# Antibody Fv design against an Actinomycetes ribonuclease PH

The binder covers a surface of Actinomycetes ribonuclease PH made of β-strands, their connecting loops and neighbouring helices. The target sequence may represent just one domain of the protein. All structures and binding effects described here are computed predictions rather than measurements.

Target sequence: MKRGDVIKKIKKAAKAASLEFEQYELTRHTGIRVGGTSTTISRSSSDMPDVFAETIFKQLESELGKGWWRS

Starting Fv (VH and VL): VH: EVQLVESGGGLVQPGGSLRLSCAASGFTLSNSGMHWVRQAPGKGLEWVAYIDTYIGSKSYADSVKGRFTISADTSKNTAYLQMNSLRAEDTAVYYCARAITYPIGGGGYIILDYMGYWGQGTLVTVSS VL: DIQMTQSPSSLSASVGDRVTITCRASQSISSSVAWYQQKPGKAPKLLIYSASTLQSGVPSRFSGSRSGTDFTLTISSLQPEDFATYYCQQHYTSVKTFGQGTKVEIK

Backbone model:
């Protein structure tokens, strides 16, 4: 997946759930916070392996719902 | 093994200041979430503050906002709580706690801000 | 702030009993709830996070569940080491609200 598409998917789902979404641009990473979950995404590549993107999506299930990225 | 050791508690007069330290071992503080939680004698738990040490974001309970500052020194692997303008109602045992953290590829992390590991606490007494 | 209303405030139970503790959120918080155990003079210990995920090293007699804004901690067969105070906590917002606690005492 493209890192930009991962970020957009998270942002759209957080907005739909009325959760706080924050994005931080750091030197080597983009930081993302959704409610009580934070993640960092490398800025060095536009592509992210799908299993890596899915790991991030699964950690957001307590906020966004089980399997939320599959809809 | 994750360990957290709080220090810097003691007796202080109202209006005074203290700095609490939370020395971490068994993990690198530079990619972590850290909380302070307090418990007044005979009372329940009260969340105080949180820092994400990589992103640098901070949050505070309304009861301490403007008076307390959370910070971290990653070179010393230590988090801090600077407490100013102390009041009698700030009397409590202060715990530090680490968020649940998962490393991900490319030097990134996922942090769930649940309090997975706790120190033993340090007592702060604010009294005339 | 989100209020977490915990009930009961205390209970008495015998070894082997099934114990249920409930926490109600003042609004929808998804599954963003943790449960902690605290023994006198000790720091709290995480039992359950994300409403139903068991923390590593926690005995399987502990479980958590969610029904809407109601969250339940269950101890299927109470053991002598389970006499403690239990707290729920919401993690949905940046301000982390605890319930008032439930003291579990030996009958």
């Amino acid at each position: 997946m493209k890192r930009g598409d991962v970020i957009k998917k998270i942002k759209k789902a957080a907005k739909a759930a009325s959760l706080e979404f924050e994005q931080y641009e750091l030197t080597r990473h983009t930081g993302i916070r959704v409610g009580g979950t934070s993640t960092t995404i490398s800025r060095s590549s536009s592509d992210m392996p799908d299993v890596f993107a899915e790991t991030i999506f699964k950690q957001l299930e307590s906020e966004l719902g089980k399997g939320w990225w599959r809809s | 093994e994750v360990q957290l050791v709080e220090s810097g508690g003691g007796l202080v007069q109202p209006g005074g200041s203290l700095r609490l330290s939370c020395a971490a071992s068994g993990f690198t503080l530079s990619n972590s979430g850290m909380h302070w939680v307090r418990q007044a004698p005979g009372k329940g738990l009260e969340w105080v503050a949180y820092i994400d040490t990589y992103i640098g974001s901070k949050s505070y309970a309304d009861s301490v906002k403007g008076r307390f500052t959370i910070s971290a020194d990653t070179s010393k692997n230590t988090a801090y709580l600077q407490m100013n303008s102390l009041r009698a109602e700030d009397t409590a045992v202060y715990y530090c706690a680490r968020a649940i953290t998962y490393p991900i590829g490319g030097g990134g992390y996922i942090i769930l801000d649940y309090m997975g590991y706790w120190g033993q606490g340090t007592l702060v007494t604010v009294s005339s | 702030d989100i209020q977490m209303t915990q009930s009961p405030s205390s209970l008495s139970a015998s070894v082997g009993d099934r114990v249920t503790i409930t926490c109600r959120a003042s609004q929808s918080i998804s599954s963003s709830v943790a449960w902690y155990q605290q023994k006198p003079g000790k720091a709290p210990k995480l039992l359950i996070y994300s409403a139903s995920t068991l923390q590593s090293g926690v005995p399987s007699r502990f479980s958590g569940s969610r029904s809407g804004t109601d969250f339940t901690l269950t101890i299927s067969s109470l053991q002598p080491e389970d006499f403690a105070t239990y707290y729920c906590q919401q993690h949905y917002t940046s301000v982390k609200t605890f319930g008032q606690g439930t003291k579990v005492e030996i009958k």

Numbering is sequential along each chain. Binder residues are marked heavy or light, and unmarked residues belong to the target. Each mutant is compared with the parent sequence, the best design up to that point.

At the start, CDR-H3 runs along the target backbone, hydrogen bonding to G36, S38, T39 and T40 and resting side chains against T55, I56 and Q59. CDR-H2 covers Y24, L26 and H29, while the light chain meets L19, S62 and E63.

## Heavy G106M

According to the structural model, heavy G106M leaves binding about the same. The CDR-H3 glycine only grazes H29, and methionine adds similarly faint contact with S42 and S45. There appears to be room for a side chain but little for it to grip. The parent stays.

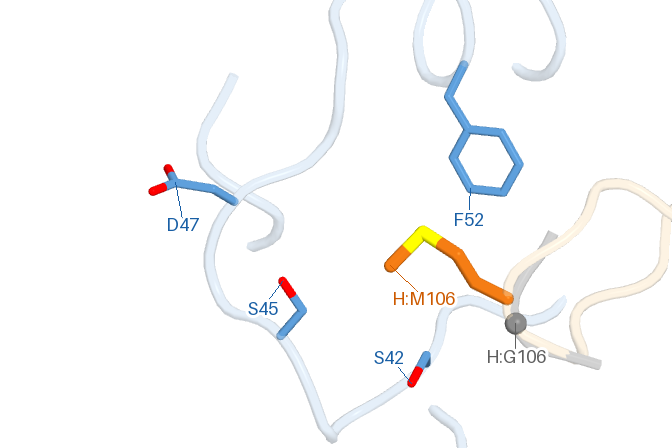
Heavy G106M near S42, S45, D47 and F52, with the old side chain gray, the new one orange and target residues blue. Only one of the repeated predictions is pictured each time, with dashes for its possible hydrogen bonds; the discussion ignores those that don't recur across predictions.

## Heavy Y102K + I104P

Given heavy Y102K + I104P, the binder is predicted to bind far worse. In the parent, these CDR-H3 residues lie against Q59 and I56, respectively. The mutant has no reliable pose. Lysine replaces a ring with a flexible charge and proline restricts the backbone, so either could disturb the loop. Both are dropped.

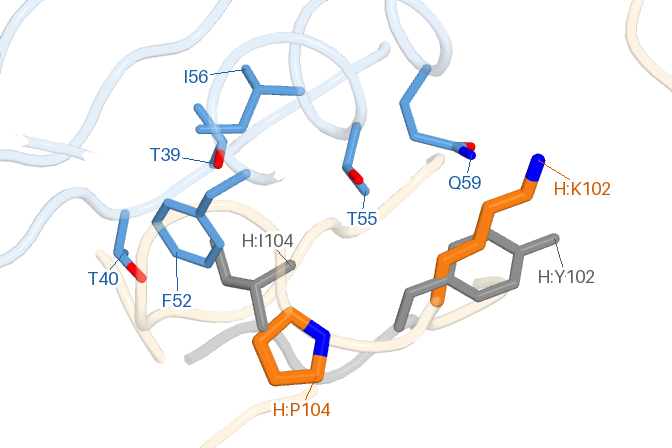
Heavy Y102K + I104P laid onto the parent's pose, near F52, T55, I56 and Q59.

## Heavy Y54F + I110L

Heavy Y54F + I110L is classed as affinity-enhancing in the prediction. In CDR-H2, heavy F54 keeps the tyrosine's packing against L26 and T40 but gives up H29, hydrogen bond included. In CDR-H3, heavy L110 retains Q59 and loses T55 and I56. Heavy Y102 and I104 also lose their packing, and heavy Y109 its backbone bond to T39.

These losses do not explain the gain, and neither mutation can be credited alone. The pair becomes the parent sequence.

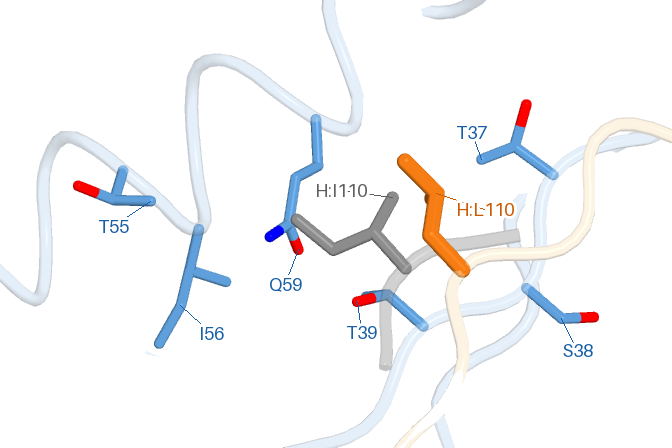
Heavy I110L near T55, I56 and Q59.

## Heavy G108Y

Scoring heavy G108Y suggests much poorer predicted binding. This CDR-H3 glycine sits lightly against H29 and T40, and with tyrosine the model cannot place the binder confidently. The ring may not fit, or the loop may need backbone angles that favor glycine. The parent is unchanged.

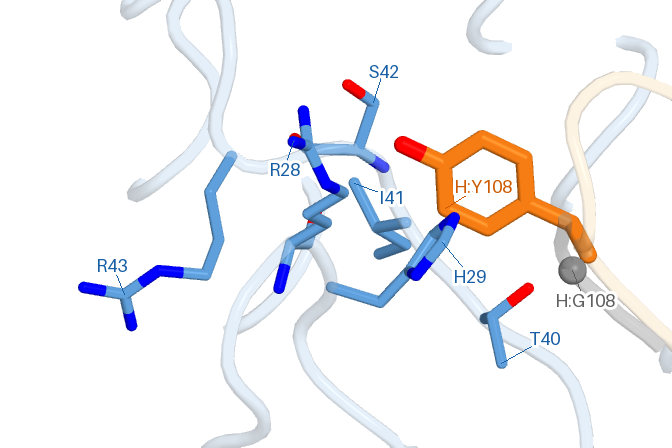
Heavy G108Y laid onto the parent's pose, near R28, H29, T40 and S42.

## Heavy F54L + I55A + S57E + I111T

The model predicts a large loss of binding for heavy F54L + I55A + S57E + I111T. In the parent's CDR-H2, heavy F54 covers L26 and T40, heavy I55 covers Y24 and R33, and heavy S57 brushes E22. Heavy I111 in CDR-H3 pairs its backbone with S38.

No dependable pose remains. Smaller hydrophobic side chains and a negative charge near E22 are plausible causes, but the effects cannot be separated. None is kept.

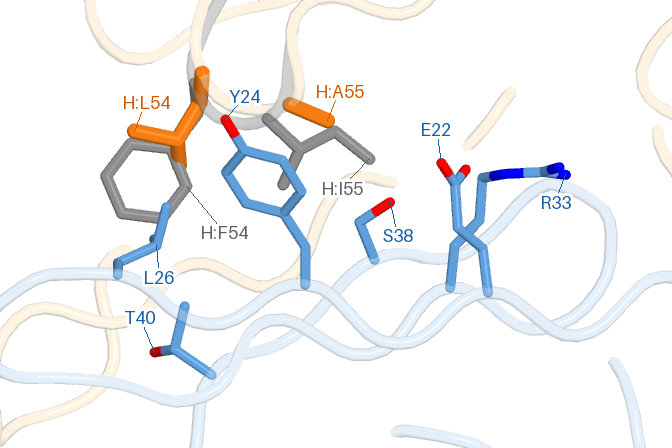
Heavy F54L + I55A laid onto the parent's pose, near Y24, L26, R33 and T40.

## Heavy G108P + light S32G

With heavy G108P + light S32G, the binder is expected to bind far worse. The parent has only marginal contacts here, heavy G108 with H29 and T40, and light S32 in CDR-L1 with S62 and E63. The mutant's placement is uncertain. Together with the tyrosine result, this suggests that heavy 108 needs a small, flexible residue, although the light mutation may contribute. Both are discarded.

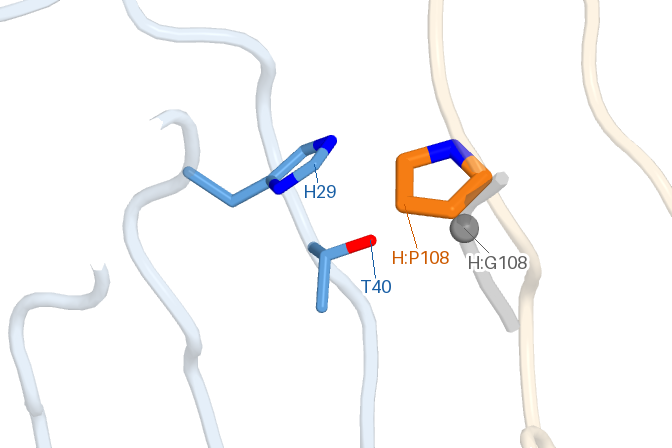
Heavy G108P near H29 and T40.

## Heavy Y109F + L112S

The predicted class for heavy Y109F + L112S, both in CDR-H3, is affinity-reducing. Heavy F109 preserves the backbone hydrogen bond to T40. Heavy L112 packs against T37, whereas serine only skims G36 and T37. Lost packing is the likelier cause, though it is not isolated. The parent stays.

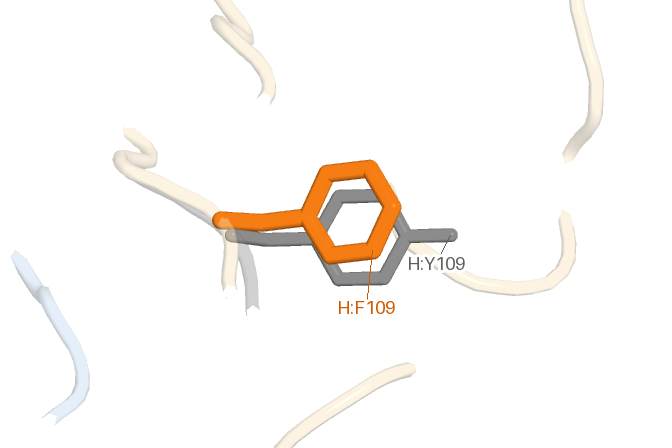
Heavy Y109F, with no target residue close enough to be drawn.

## Heavy S57I

Scoring heavy S57I suggests that computed binding is essentially unchanged. Serine scarcely reaches E22, while isoleucine packs against Y24 and R33. Heavy D113 gains a salt bridge to R33, but light K96 brings a positive charge close to that arginine, perhaps offsetting the gains. The mutation is not kept.

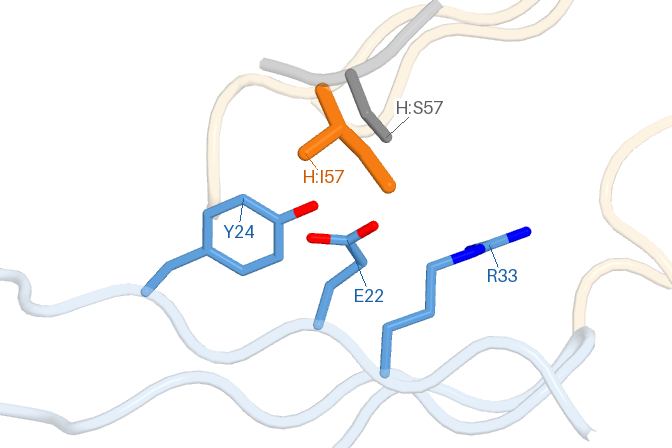
Heavy S57I near E22, Y24 and R33.

## Heavy S57F

According to the model, heavy S57F greatly increases binding. Phenylalanine trades the faint E22 contact for packing against R33. Elsewhere, heavy I104 settles against Q59 and light Y92 hydrogen bonds to the S18 backbone. A flat ring can stack on arginine's guanidinium group, which may explain its advantage over isoleucine. This mutant becomes the parent.

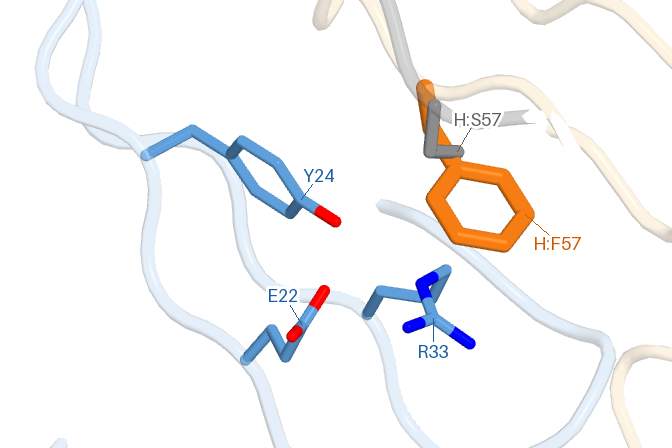
Heavy S57F near E22, Y24 and R33.

## Heavy F57M

If given heavy F57M, the binder is predicted to bind worse. Methionine still lies against R33, but heavy I104 loses its packing with Q59. Neither methionine nor isoleucine matches phenylalanine, suggesting that this site rewards an aromatic face more than hydrophobicity alone. Heavy F57 stays.

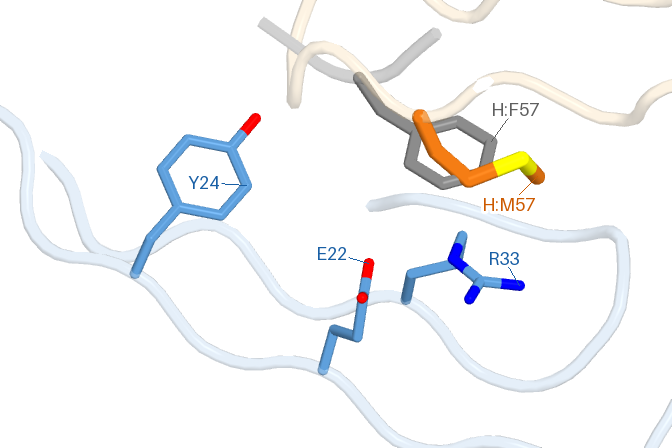
Heavy F57M near E22, Y24 and R33.

## Heavy F57L + I111V + D113L + light Y92H

Heavy F57L + I111V + D113L + light Y92H is predicted to be strongly affinity-reducing. In the parent, heavy F57 covers R33, and heavy I111 and D113 pair their backbones with S38 and G36. Light Y92 in CDR-L3 rests on L19 and hydrogen bonds to the backbone of A17 and S18.

The mutant yields no trustworthy pose. Losing the ring at heavy 57 may matter, but any of these mutations could contribute. All are dropped.

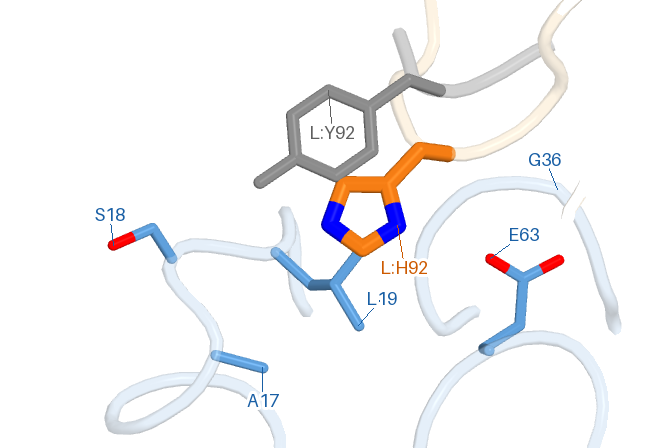
Light Y92H near A17, S18 and L19.

## Light H91R

Scoring light H91R suggests better binding in the model. The CDR-L3 histidine only brushes G36. Arginine packs against G36, hydrogen bonds to its backbone and to T37, and forms a salt bridge with E63. Its length and positive charge seem well suited to this polar, acidic site. It joins the parent sequence.

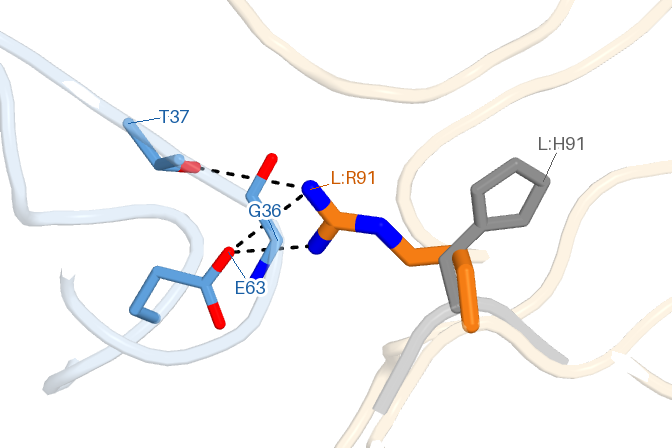
Light H91R near G36, T37 and E63.

## Heavy Y109W

In the structural model, heavy Y109W leaves binding largely unaffected. The tyrosine now only grazes S38, T39 and T40, while the mutant has a backbone hydrogen bond to T40. That bond does not involve the ring, so the extra bulk apparently offers little. The parent stays.

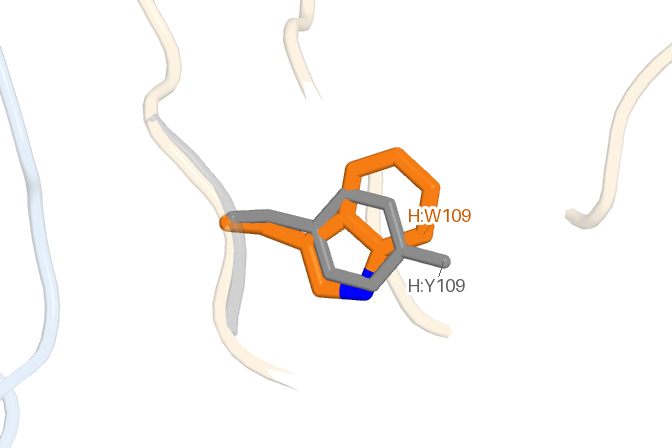
Heavy Y109W, with no target residue close enough to be drawn.

## Heavy G106M on the current parent

Given heavy G106M, the current parent is expected to bind about as well as before. Methionine keeps the glycine's backbone hydrogen bond to H29 and adds packing against S42, while light Y92 loses its bond to the A17 backbone. These changes may cancel, and the mutation is not kept.

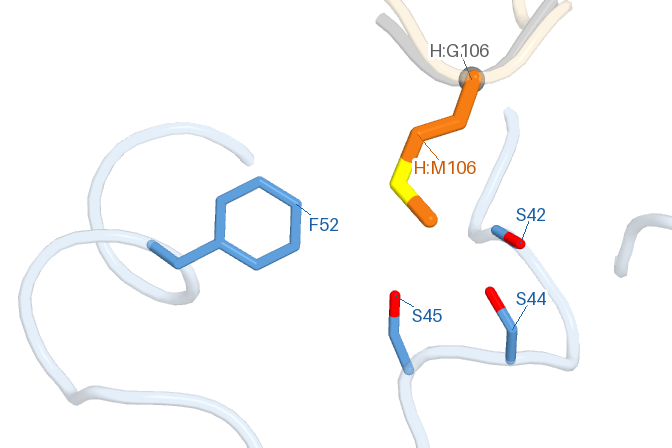
Heavy G106M near S42, S44, S45 and F52.

## Heavy T53L + G105S + G106M + Y109W

Heavy T53L + G105S + G106M + Y109W is classed as affinity-enhancing by the model. Heavy 53 in CDR-H2 has no lasting target contact before or after. In CDR-H3, heavy S105 gains a faint touch on F52. Heavy M106 keeps the H29 bond and packs against S42, and heavy W109 bonds to T40 through its backbone.

The last two mutations are each about neutral alone, so the gain may come from the first two or from the combination. The contacts do not settle this. All four are kept.

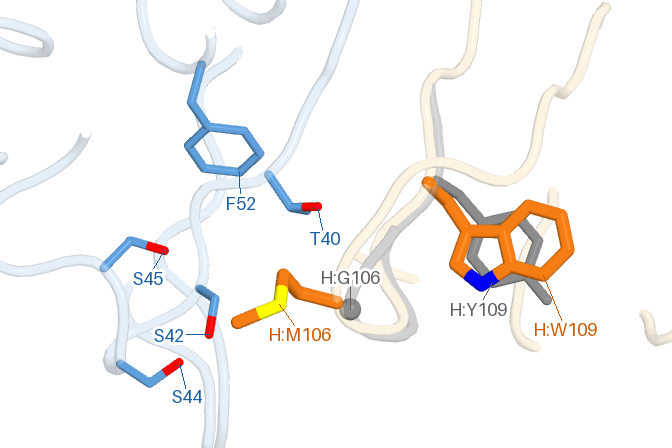
Heavy G106M + Y109W near T40, S42, S44, S45 and F52.

## The resulting design

This last mutant is the best overall, with a confidently modelled interface and far better predicted binding than the start. It carries heavy T53L + Y54F + S57F + G105S + G106M + Y109W + I110L and light H91R.

Final Fv: VH: EVQLVESGGGLVQPGGSLRLSCAASGFTLSNSGMHWVRQAPGKGLEWVAYIDLFIGFKSYADSVKGRFTISADTSKNTAYLQMNSLRAEDTAVYYCARAITYPISMGGWLILDYMGYWGQGTLVTVSS VL: DIQMTQSPSSLSASVGDRVTITCRASQSISSSVAWYQQKPGKAPKLLIYSASTLQSGVPSRFSGSRSGTDFTLTISSLQPEDFATYYCQQRYTSVKTFGQGTKVEIK

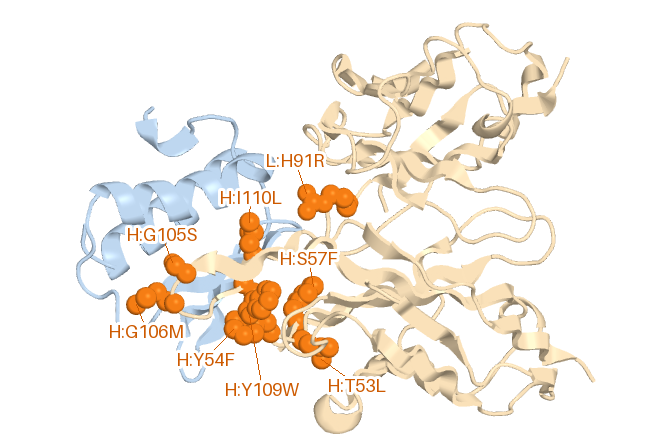
The final complex, with the target pale blue, the binder pale orange and side chains that differ from the start as orange spheres.

## What the target wants from a binder

The predictions favor a CDR-H3 that follows the target backbone, with heavy 109, 111 and 113 making main-chain hydrogen bonds to T40, S38 and G36. Aliphatic side chains support it, with heavy L112 against T37 and heavy I104 and L110 against Q59.

The clearest individual preferences are an aromatic ring at heavy 57 for R33 and a long, positive side chain at light 91 for G36 and E63. Around them, the favored design keeps hydrophobic heavy F54 and I55 over L26, T40 and Y24, polar heavy D52 bonded to S38, and aromatic light Y92 against L19.

Heavy 106 tolerates methionine and heavy 109 tryptophan, with little predicted gain from either alone. The predictions argue against replacing heavy G108 or exchanging heavy F57 for an aliphatic residue. On weaker evidence from combined mutations, they also discourage proline in CDR-H3 and smaller side chains at heavy 54, 55 and 112.